# Fitting a nanobody to a helix and strand of SepF

A helix lying beside a strand poses a mixed chemical problem: a binder must cover nonpolar side chains while accommodating nearby charges and exposed backbone groups. Such was this site on the cell division protein SepF, from TACK group archaea.

Target sequence: MQTKKIGERPIYLKTFTLRNSKDIIEIKRDIEKNMIIIIRITPLAQRDVEELKMVVEDLYKSVTILGGDIARLGEERIIITPPEVKIWQSSQDAS

Starting nanobody: QLQLVESGGGLVQAGGSMRLSCAASGTISSYVVGWHRQAPGKQRELVARIVDDLIAYDDSVKGRFTISRDNTKNTVYLQMNSLKVEDTAVYYCAARRFDLDLGRLTPDYWGQGTQVTVSS

Predicted starting complex, target first:
Amino acid sequence: MQTKKIGERPIYLKTFTLRNSKDIIEIKRDIEKNMIIIIRITPLAQRDVEELKMVVEDLYKSVTILGGDIARLGEERIIITPPEVKIWQSSQDAS
Amino acid sequence: QLQLVESGGGLVQAGGSMRLSCAASGTISSYVVGWHRQAPGKQRELVARIVDDLIAYDDSVKGRFTISRDNTKNTVYLQMNSLKVEDTAVYYCAARRFDLDLGRLTPDYWGQGTQVTVSS
């Protein structure tokens, strides 16, 4: 007898280092797999900040259309979360 | 600051159609724009989202509602067909973008809402 799955499947966390715009293809695939993704942006940021802005814009669109969330994690990283995981934002930060 | 104005709501018979418009005060091409609705006594819920050519719908409206945008008019539309009494709600449009310097999605810019009432 097979009932509903007991316990949700784990949500995996994957780390990634963003070096150039081609890396976005793999990251978008991972977004669709319902993962938490931590992306180190420093190599691209140091090489070409305008390319970084374009890549991040593409990523946020892909994340947001699926209901996920995205935020910077310090100065060097971005975190992307699936729809089940919301990034806490303090009301004190709203001011 | 982006301003959004909804229009097109009103009273409609079940089975009917209605088109909502969300006119923006500026360029919306970089924003994820969504239609939301809030029925009496319920939480506000997402109905549909659009960014570029990517579109997502809530399951309750798939096949009946169509979201679209006209970037030359900075307007997003929600075409609602085969309307049901349970579609009765205030419909809001909202837009947000990512701000890399702030390191987060902006808060939604919200319209004031437009009432849609579906009578049996």
């Amino acid at each position: 007898m097979q009932t509903k799955k007991i316990g949700e499947r784990p949500i995996y966390l994957k780390t990634f280092t963003l070096r150039n715009s081609k890396d976005i293809i793999e990251i978008k695939r991972d977004i669709e797999k319902n993962m938490i993704i931590i992306i180190r942006i420093t190599p691209l940021a140091q090489r070409d900040v305008e390319e970084l802005k374009m890549v991040v814009e593409d990523l946020y669109k892909s994340v947001t259309i699926l209901g996920g969330d995205i935020a910077r994690l310090g100065e060097e990283r971005i975190i992307i979360t699936p729809p089940e995981v919301k990034i806490w934002q303090s009301s004190q930060d709203a001011s | 600051q982006l301003q959004l104005v909804e229009s097109g709501g009103g009273l409609v018979q079940a089975g009917g159609s209605m088109r909502l418009s969300c006119a923006a005060s500026g360029t919306i091409s970089s924003y994820v724009v969504g239609w939301h609705r809030q029925a009496p006594g319920k939480q506000r819920e997402l109905v549909a989202r659009i960014v570029d050519d990517l579109i997502a719908y809530d399951d309750s409206v798939k096949g009946r509602f169509t979201i679209s945008r006209d970037n030359t008019k900075n307007t997003v539309y929600l075409q609602m067909n085969s309307l049901k009494v349970e579609d009765t709600a205030v419909y809001y449009c909202a837009a947000r973008r990512f701000d890399l310097d702030l390191g987060r999605l902006t808060p939604d810019y919200w319209g004031q809402g437009t009432q849609v009432t579906v009578s049996s």

All structures and effects on binding were computed, with nothing measured in an assay. Numbering runs sequentially along each chain, without an antibody scheme.

At the start, the binder's CDR1 and CDR2 loops met the target helix around Tyr60 to Ile65, while CDR3 extended to the target strand at Ile70 and Arg72. Each round made one substitution in the best design so far.

## Round 1: p.Gly103Val

Predicted affinity decreased with p.Gly103Val in CDR3. The glycine backbone had hydrogen-bonded to the backbone of target Arg72, and the valine variant could not be placed reliably. A branched side chain may have hindered the loop conformation needed for that bond. Glycine stayed.

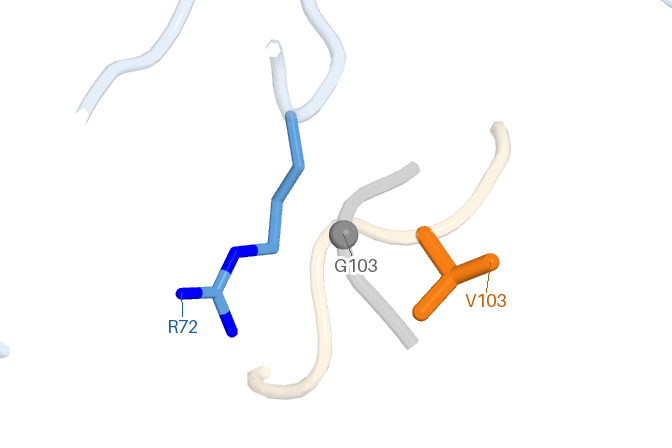
The p.Gly103Val site near target Arg72, with the old residue in gray, the new side chain in orange and the target in blue. Throughout, dashed lines are the polar contacts of just the one model drawn; the description keeps to bonds found in a majority of the models.

## Round 2: p.Arg96Gln

The CDR3 substitution p.Arg96Gln left predicted affinity about the same. Arginine had only grazed target Tyr60 and Thr64, and glutamine made no lasting contact, so little seemed at stake. Binder Leu105 replaced Val32 against target Thr64. The change was not kept.

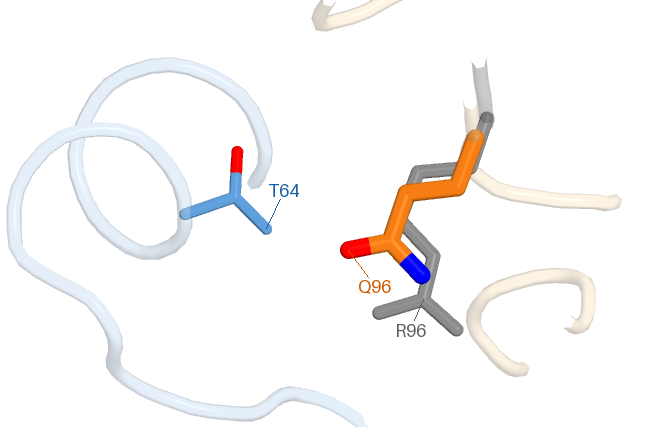
The p.Arg96Gln substitution beside target Thr64.

## Round 3: p.Val51Met

In CDR2, p.Val51Met was predicted to weaken binding greatly. Valine had nestled against target Lys61 and Ile65, a helical turn apart. With methionine, no dependable binding arrangement emerged, perhaps because the longer chain did not fit. Valine was retained.

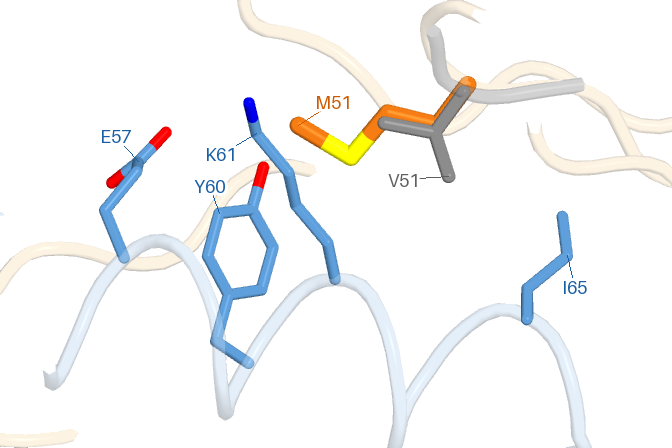
The p.Val51Met site with target Glu57, Tyr60, Lys61 and Ile65.

## Round 4: p.Phe98Pro

With p.Phe98Pro in CDR3, the nanobody was far less likely to bind, by the model. Phenylalanine had spanned helix and strand, touching target Val56, Tyr60 and Ile70. Proline left the pose uncertain; it both removes the aromatic ring and constrains the backbone, and either could have mattered. Phenylalanine stayed.

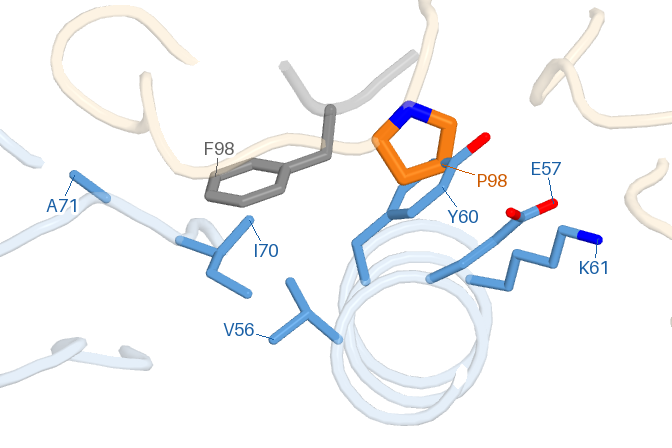
The p.Phe98Pro variant laid onto the earlier pose, near target Val56, Tyr60 and Ile70.

## Round 5: p.Val32Leu

Predicted affinity increased with p.Val32Leu in CDR1. Valine had rested against target Tyr60 and Thr64, whereas leucine hydrogen-bonded to Tyr60 through its backbone. Binder Arg49 gained a hydrogen bond to the target Ile65 backbone, the binder Arg96 backbone bonded to target Tyr60, and binder Leu105 reached target Thr64.

The larger side chain may therefore have helped seat all three loops. This became the best design so far.

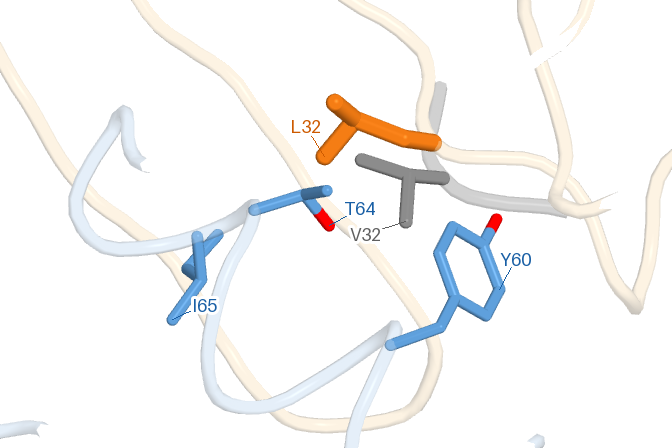
The p.Val32Leu substitution with target Tyr60, Thr64 and Ile65.

## Round 6: p.Arg104Asn

The CDR3 substitution p.Arg104Asn sharply decreased predicted affinity. Arginine had lain along target Gln89 and hydrogen-bonded to target Ser91. The variant had no trustworthy pose, possibly because asparagine lacks arginine's reach and charge. It was discarded.

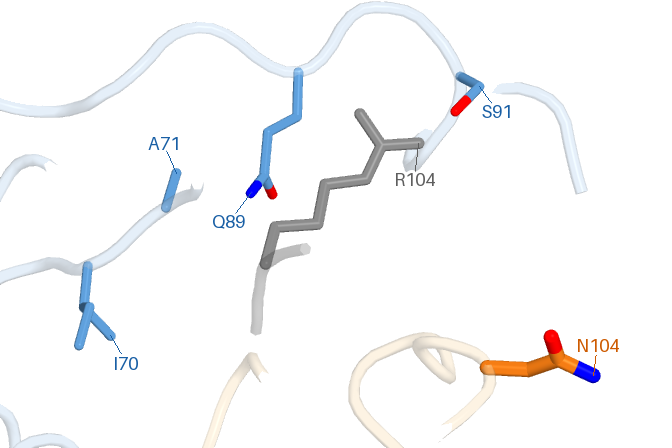
The p.Arg104Asn variant overlaid on the earlier pose, near target Gln89 and Ser91.

## Round 7: p.Arg104Phe

At the same position, p.Arg104Phe was predicted to weaken binding severely. Again, no reliable arrangement replaced the contacts with target Gln89 and Ser91. Since neither a small amide nor an aromatic ring served, the position probably favored a long, positive hydrogen-bond donor. Arginine remained.

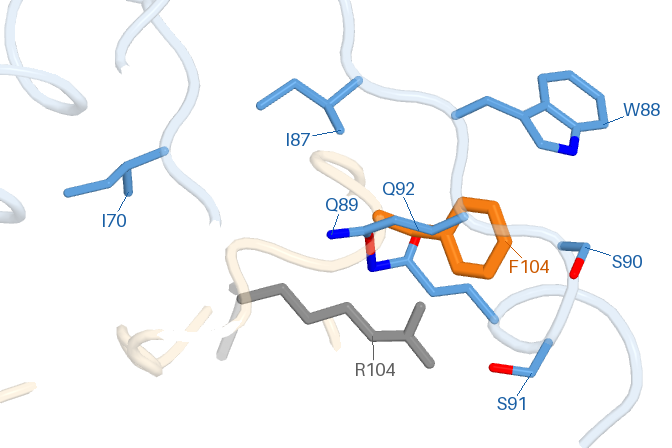
The p.Arg104Phe variant on the earlier pose, with target Trp88, Gln89 and Ser91.

## Round 8: p.Leu105Lys

By the model, p.Leu105Lys in CDR3 made binding less likely. Leucine had covered target Tyr60, Thr64 and Ile70; lysine instead formed a salt bridge with target Asp69 and touched Gln89.

The pose shifted, and despite some new contacts, binder Ser30, Leu32 and Arg96 lost their backbone hydrogen bonds to target Tyr60. The salt bridge apparently could not repay these losses, and leucine stayed.

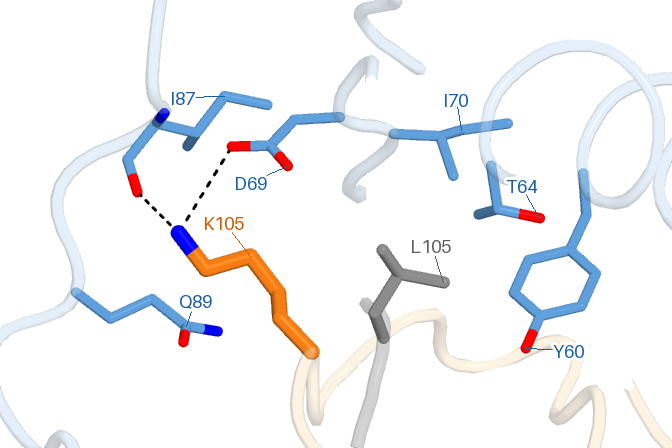
The p.Leu105Lys site among target Tyr60, Thr64, Asp69, Ile70 and Gln89.

## Round 9: p.Arg97Gly

Predicted affinity was essentially unchanged by p.Arg97Gly in CDR3. Both residues merely brushed target Tyr60, suggesting that the side chain contributed little at this stage. Binder Leu32 gained contact with target Ile65, but the substitution was not adopted.

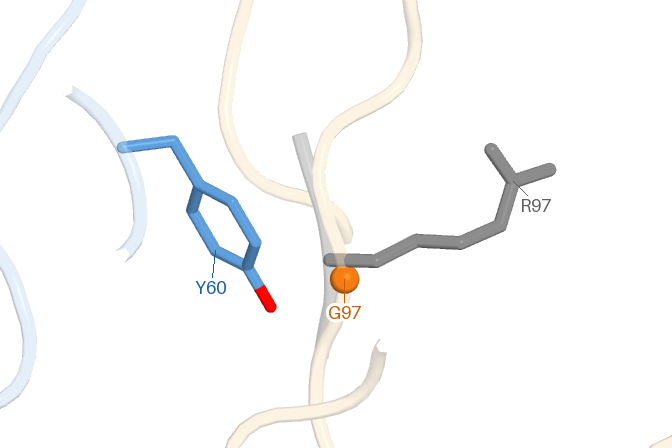
The p.Arg97Gly substitution near target Tyr60.

## Round 10: p.Leu32Met

In CDR1, p.Leu32Met was predicted to weaken binding. Methionine kept the backbone bond to target Tyr60 and touched Thr64, while binder Arg104 gained a salt bridge to target Asp93. However, target Thr64 lost its backbone bond from binder Arg49 and its contact with binder Leu105. Leucine's shape may have supported those neighbors better, and it was retained.

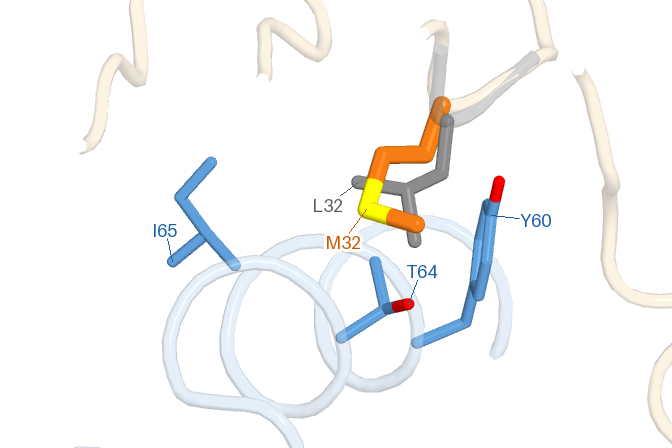
The p.Leu32Met site with target Tyr60, Thr64 and Ile65.

## Round 11: p.Asp52Tyr

With p.Asp52Tyr in CDR2, predicted affinity decreased steeply. Aspartate had sat against target Lys61 in a salt bridge. The tyrosine variant could not be positioned with confidence, plausibly because of lost charge, added bulk or both. Aspartate stayed.

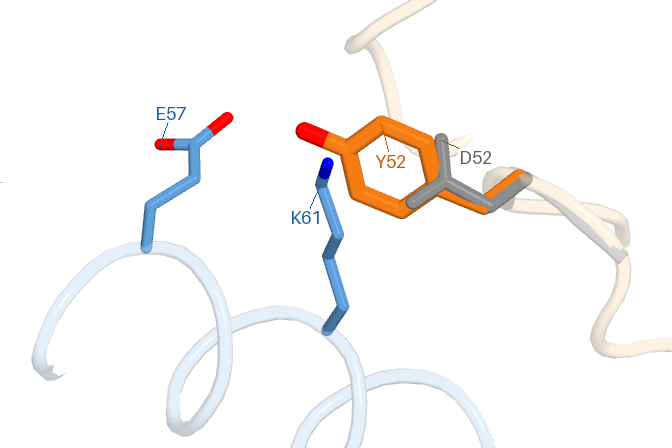
The p.Asp52Tyr variant laid onto the earlier pose, beside target Glu57 and Lys61.

## Round 12: p.Pro107Asn

The CDR3 substitution p.Pro107Asn left the nanobody about as likely to bind, by the model. Proline had no persistent target partner, and asparagine only skimmed target Asp93, consistent with a peripheral position. The change was set aside.

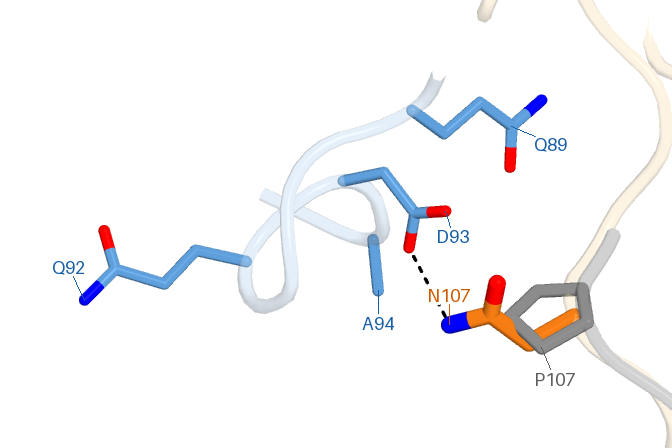
The p.Pro107Asn site near target Gln89, Gln92, Asp93 and Ala94.

## Round 13: p.Leu105Tyr

Predicted affinity decreased with p.Leu105Tyr in CDR3. Tyrosine preserved contact with target Tyr60 and Ile70 and hydrogen-bonded to Thr64, while binder Phe98 reached target Ala71. Binder Arg49, however, lost its bond to the target Thr64 backbone. The larger, more polar side chain probably fitted less well, and leucine remained.

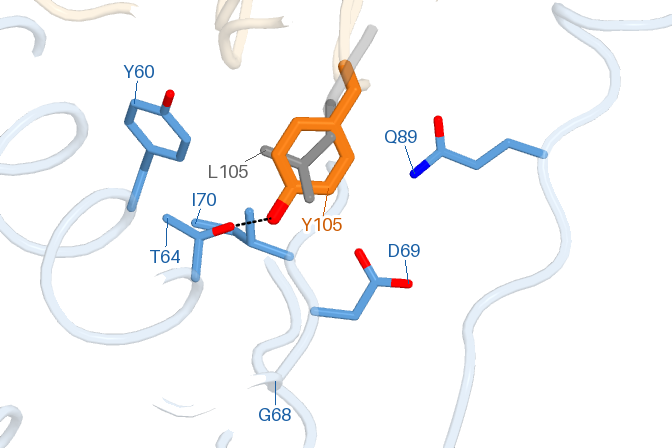
The p.Leu105Tyr substitution with target Tyr60, Thr64 and Ile70.

## Round 14: p.Leu100Tyr

In CDR3, p.Leu100Tyr was predicted to strengthen binding. Leucine had leaned on target Lys53 and Val56. Tyrosine kept the Val56 contact and added hydrogen bonds to the backbones of target Lys53 and Glu57 and to the Glu57 side chain. Binder Arg104 also gained a hydrogen bond to target Gln89.

A ring tipped with a hydroxyl seemed to suit this partly nonpolar, partly charged stretch of helix. The variant, which also carried Leu32, became the best design so far.

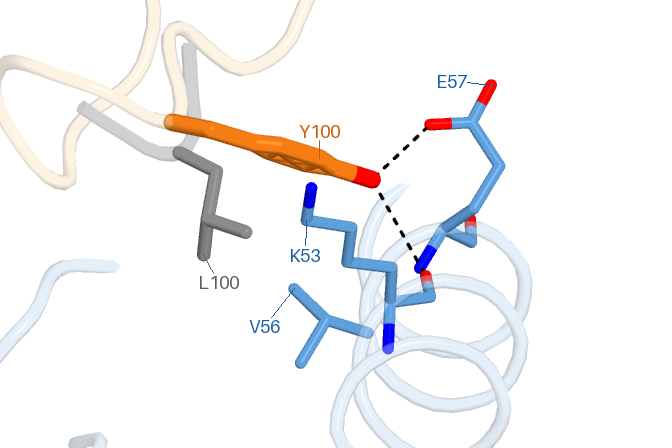
The p.Leu100Tyr site with target Lys53, Val56 and Glu57.

## Round 15: p.Leu105Asp

By the model, p.Leu105Asp in CDR3 made binding far less likely. Aspartate held none of leucine's contacts with target Tyr60, Thr64 and Ile70. Other CDR3 residues gained helix contacts, but binder Ser30 and Leu32 lost their bonds to target Tyr60, and binder Phe98 left target Ile70. A short carboxylate was probably costly to bury on this largely nonpolar patch. Leucine stayed.

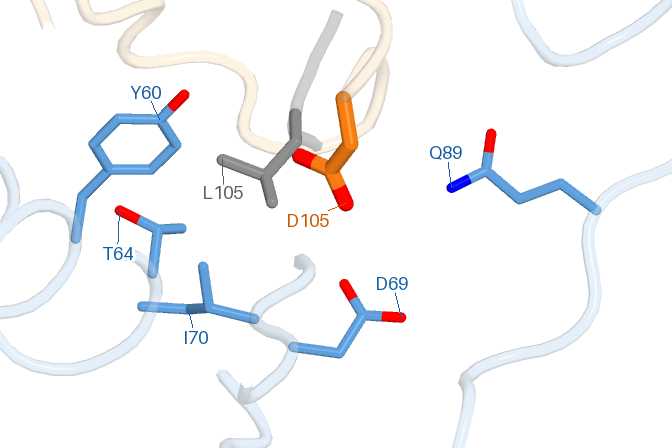
The p.Leu105Asp substitution among target Tyr60, Thr64, Asp69 and Ile70.

## Round 16: p.Asp52Glu

The CDR2 substitution p.Asp52Glu was predicted to weaken binding greatly. Glutamate preserved the charge that had paired with target Lys61, yet yielded no convincing pose. Together with the tyrosine result, this suggested a tight limit on side-chain size. Aspartate was retained.

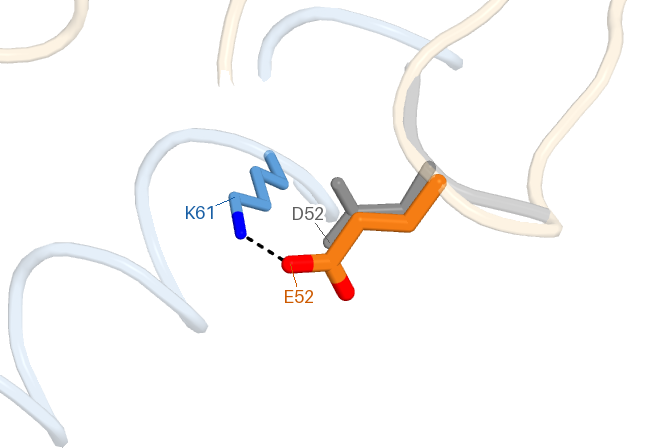
The p.Asp52Glu variant overlaid on the earlier pose, beside target Lys61.

## Round 17: p.Arg96Gln

Repeated with binder Leu32 and Tyr100 present, p.Arg96Gln left predicted affinity about level. The hydrogen bond to target Tyr60 survived, presumably because it used the binder's backbone. Binder Tyr100 traded its bonds to target Glu57 for contacts with target Arg72, which also bonded to the binder Asp101 backbone. Arginine stayed.

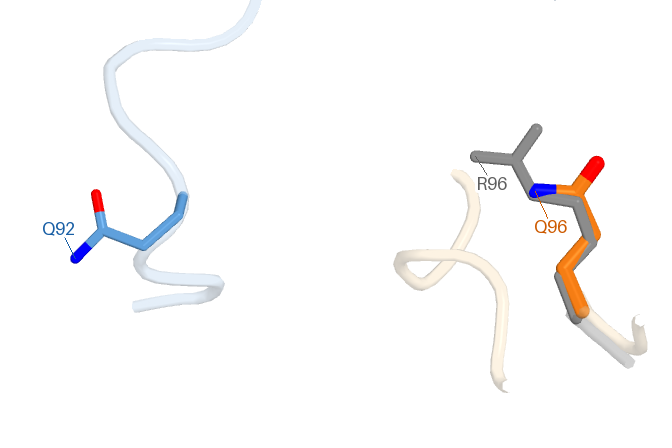
The p.Arg96Gln site with target Gln92.

## Round 18: p.Arg49Lys

In CDR2, p.Arg49Lys made no appreciable difference to predicted affinity. Like arginine, lysine lay against target Ile65 and bonded to its backbone. It also bonded to the backbone of target Thr64, while binder Leu105 lost contact with that residue. Either long, positive side chain appeared adequate, and arginine was kept.

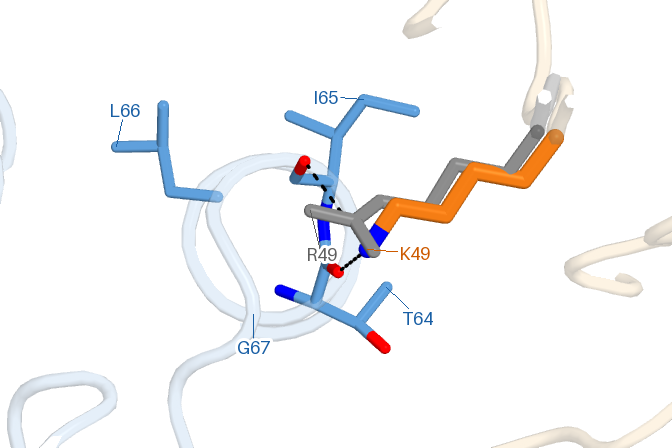
The p.Arg49Lys substitution near target Thr64, Ile65, Leu66 and Gly67.

## The resulting design: p.Val32Leu and p.Leu100Tyr

The best design overall combined p.Val32Leu and p.Leu100Tyr. By the model, it was far more likely to bind than the starting nanobody, although confidence in its interface was only moderate. In its final structure, binder Leu32 also touched target Thr64 and Ile65, and binder Arg97 formed a salt bridge with target Glu57.

Final sequence: QLQLVESGGGLVQAGGSMRLSCAASGTISSYLVGWHRQAPGKQRELVARIVDDLIAYDDSVKGRFTISRDNTKNTVYLQMNSLKVEDTAVYYCAARRFDYDLGRLTPDYWGQGTQVTVSS

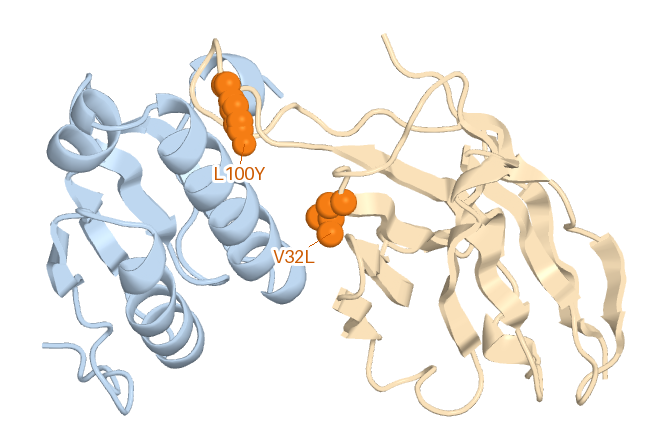
The final complex, with the target pale blue, the binder pale orange, and binder Leu32 and Tyr100 side chains as orange spheres.

## What this target wants from a binder

The predictions favored nonpolar cover around target Tyr60 and Ile70, supplied by binder Phe98 and Leu105, with leucine preferred to valine or methionine at binder position 32. Along the helix, they favored compact binder Val51 against target Ile65, short acidic Asp52 against target Lys61, and the ring and hydroxyl of Tyr100 near target Val56 and Glu57. They also favored binder Gly103 beside the target Arg72 backbone and long, positive Arg104 beside target Gln89.

The binder changes to avoid, by the model, were charge or tyrosine at 105, longer side chains at 51 and 52, proline at 98, valine at 103, and asparagine or phenylalanine at 104. Binder positions 49, 96, 97 and 107 tolerated the substitutions tried, without predicted gain. New polar contacts were favored when the surrounding packing and backbone hydrogen bonds largely survived.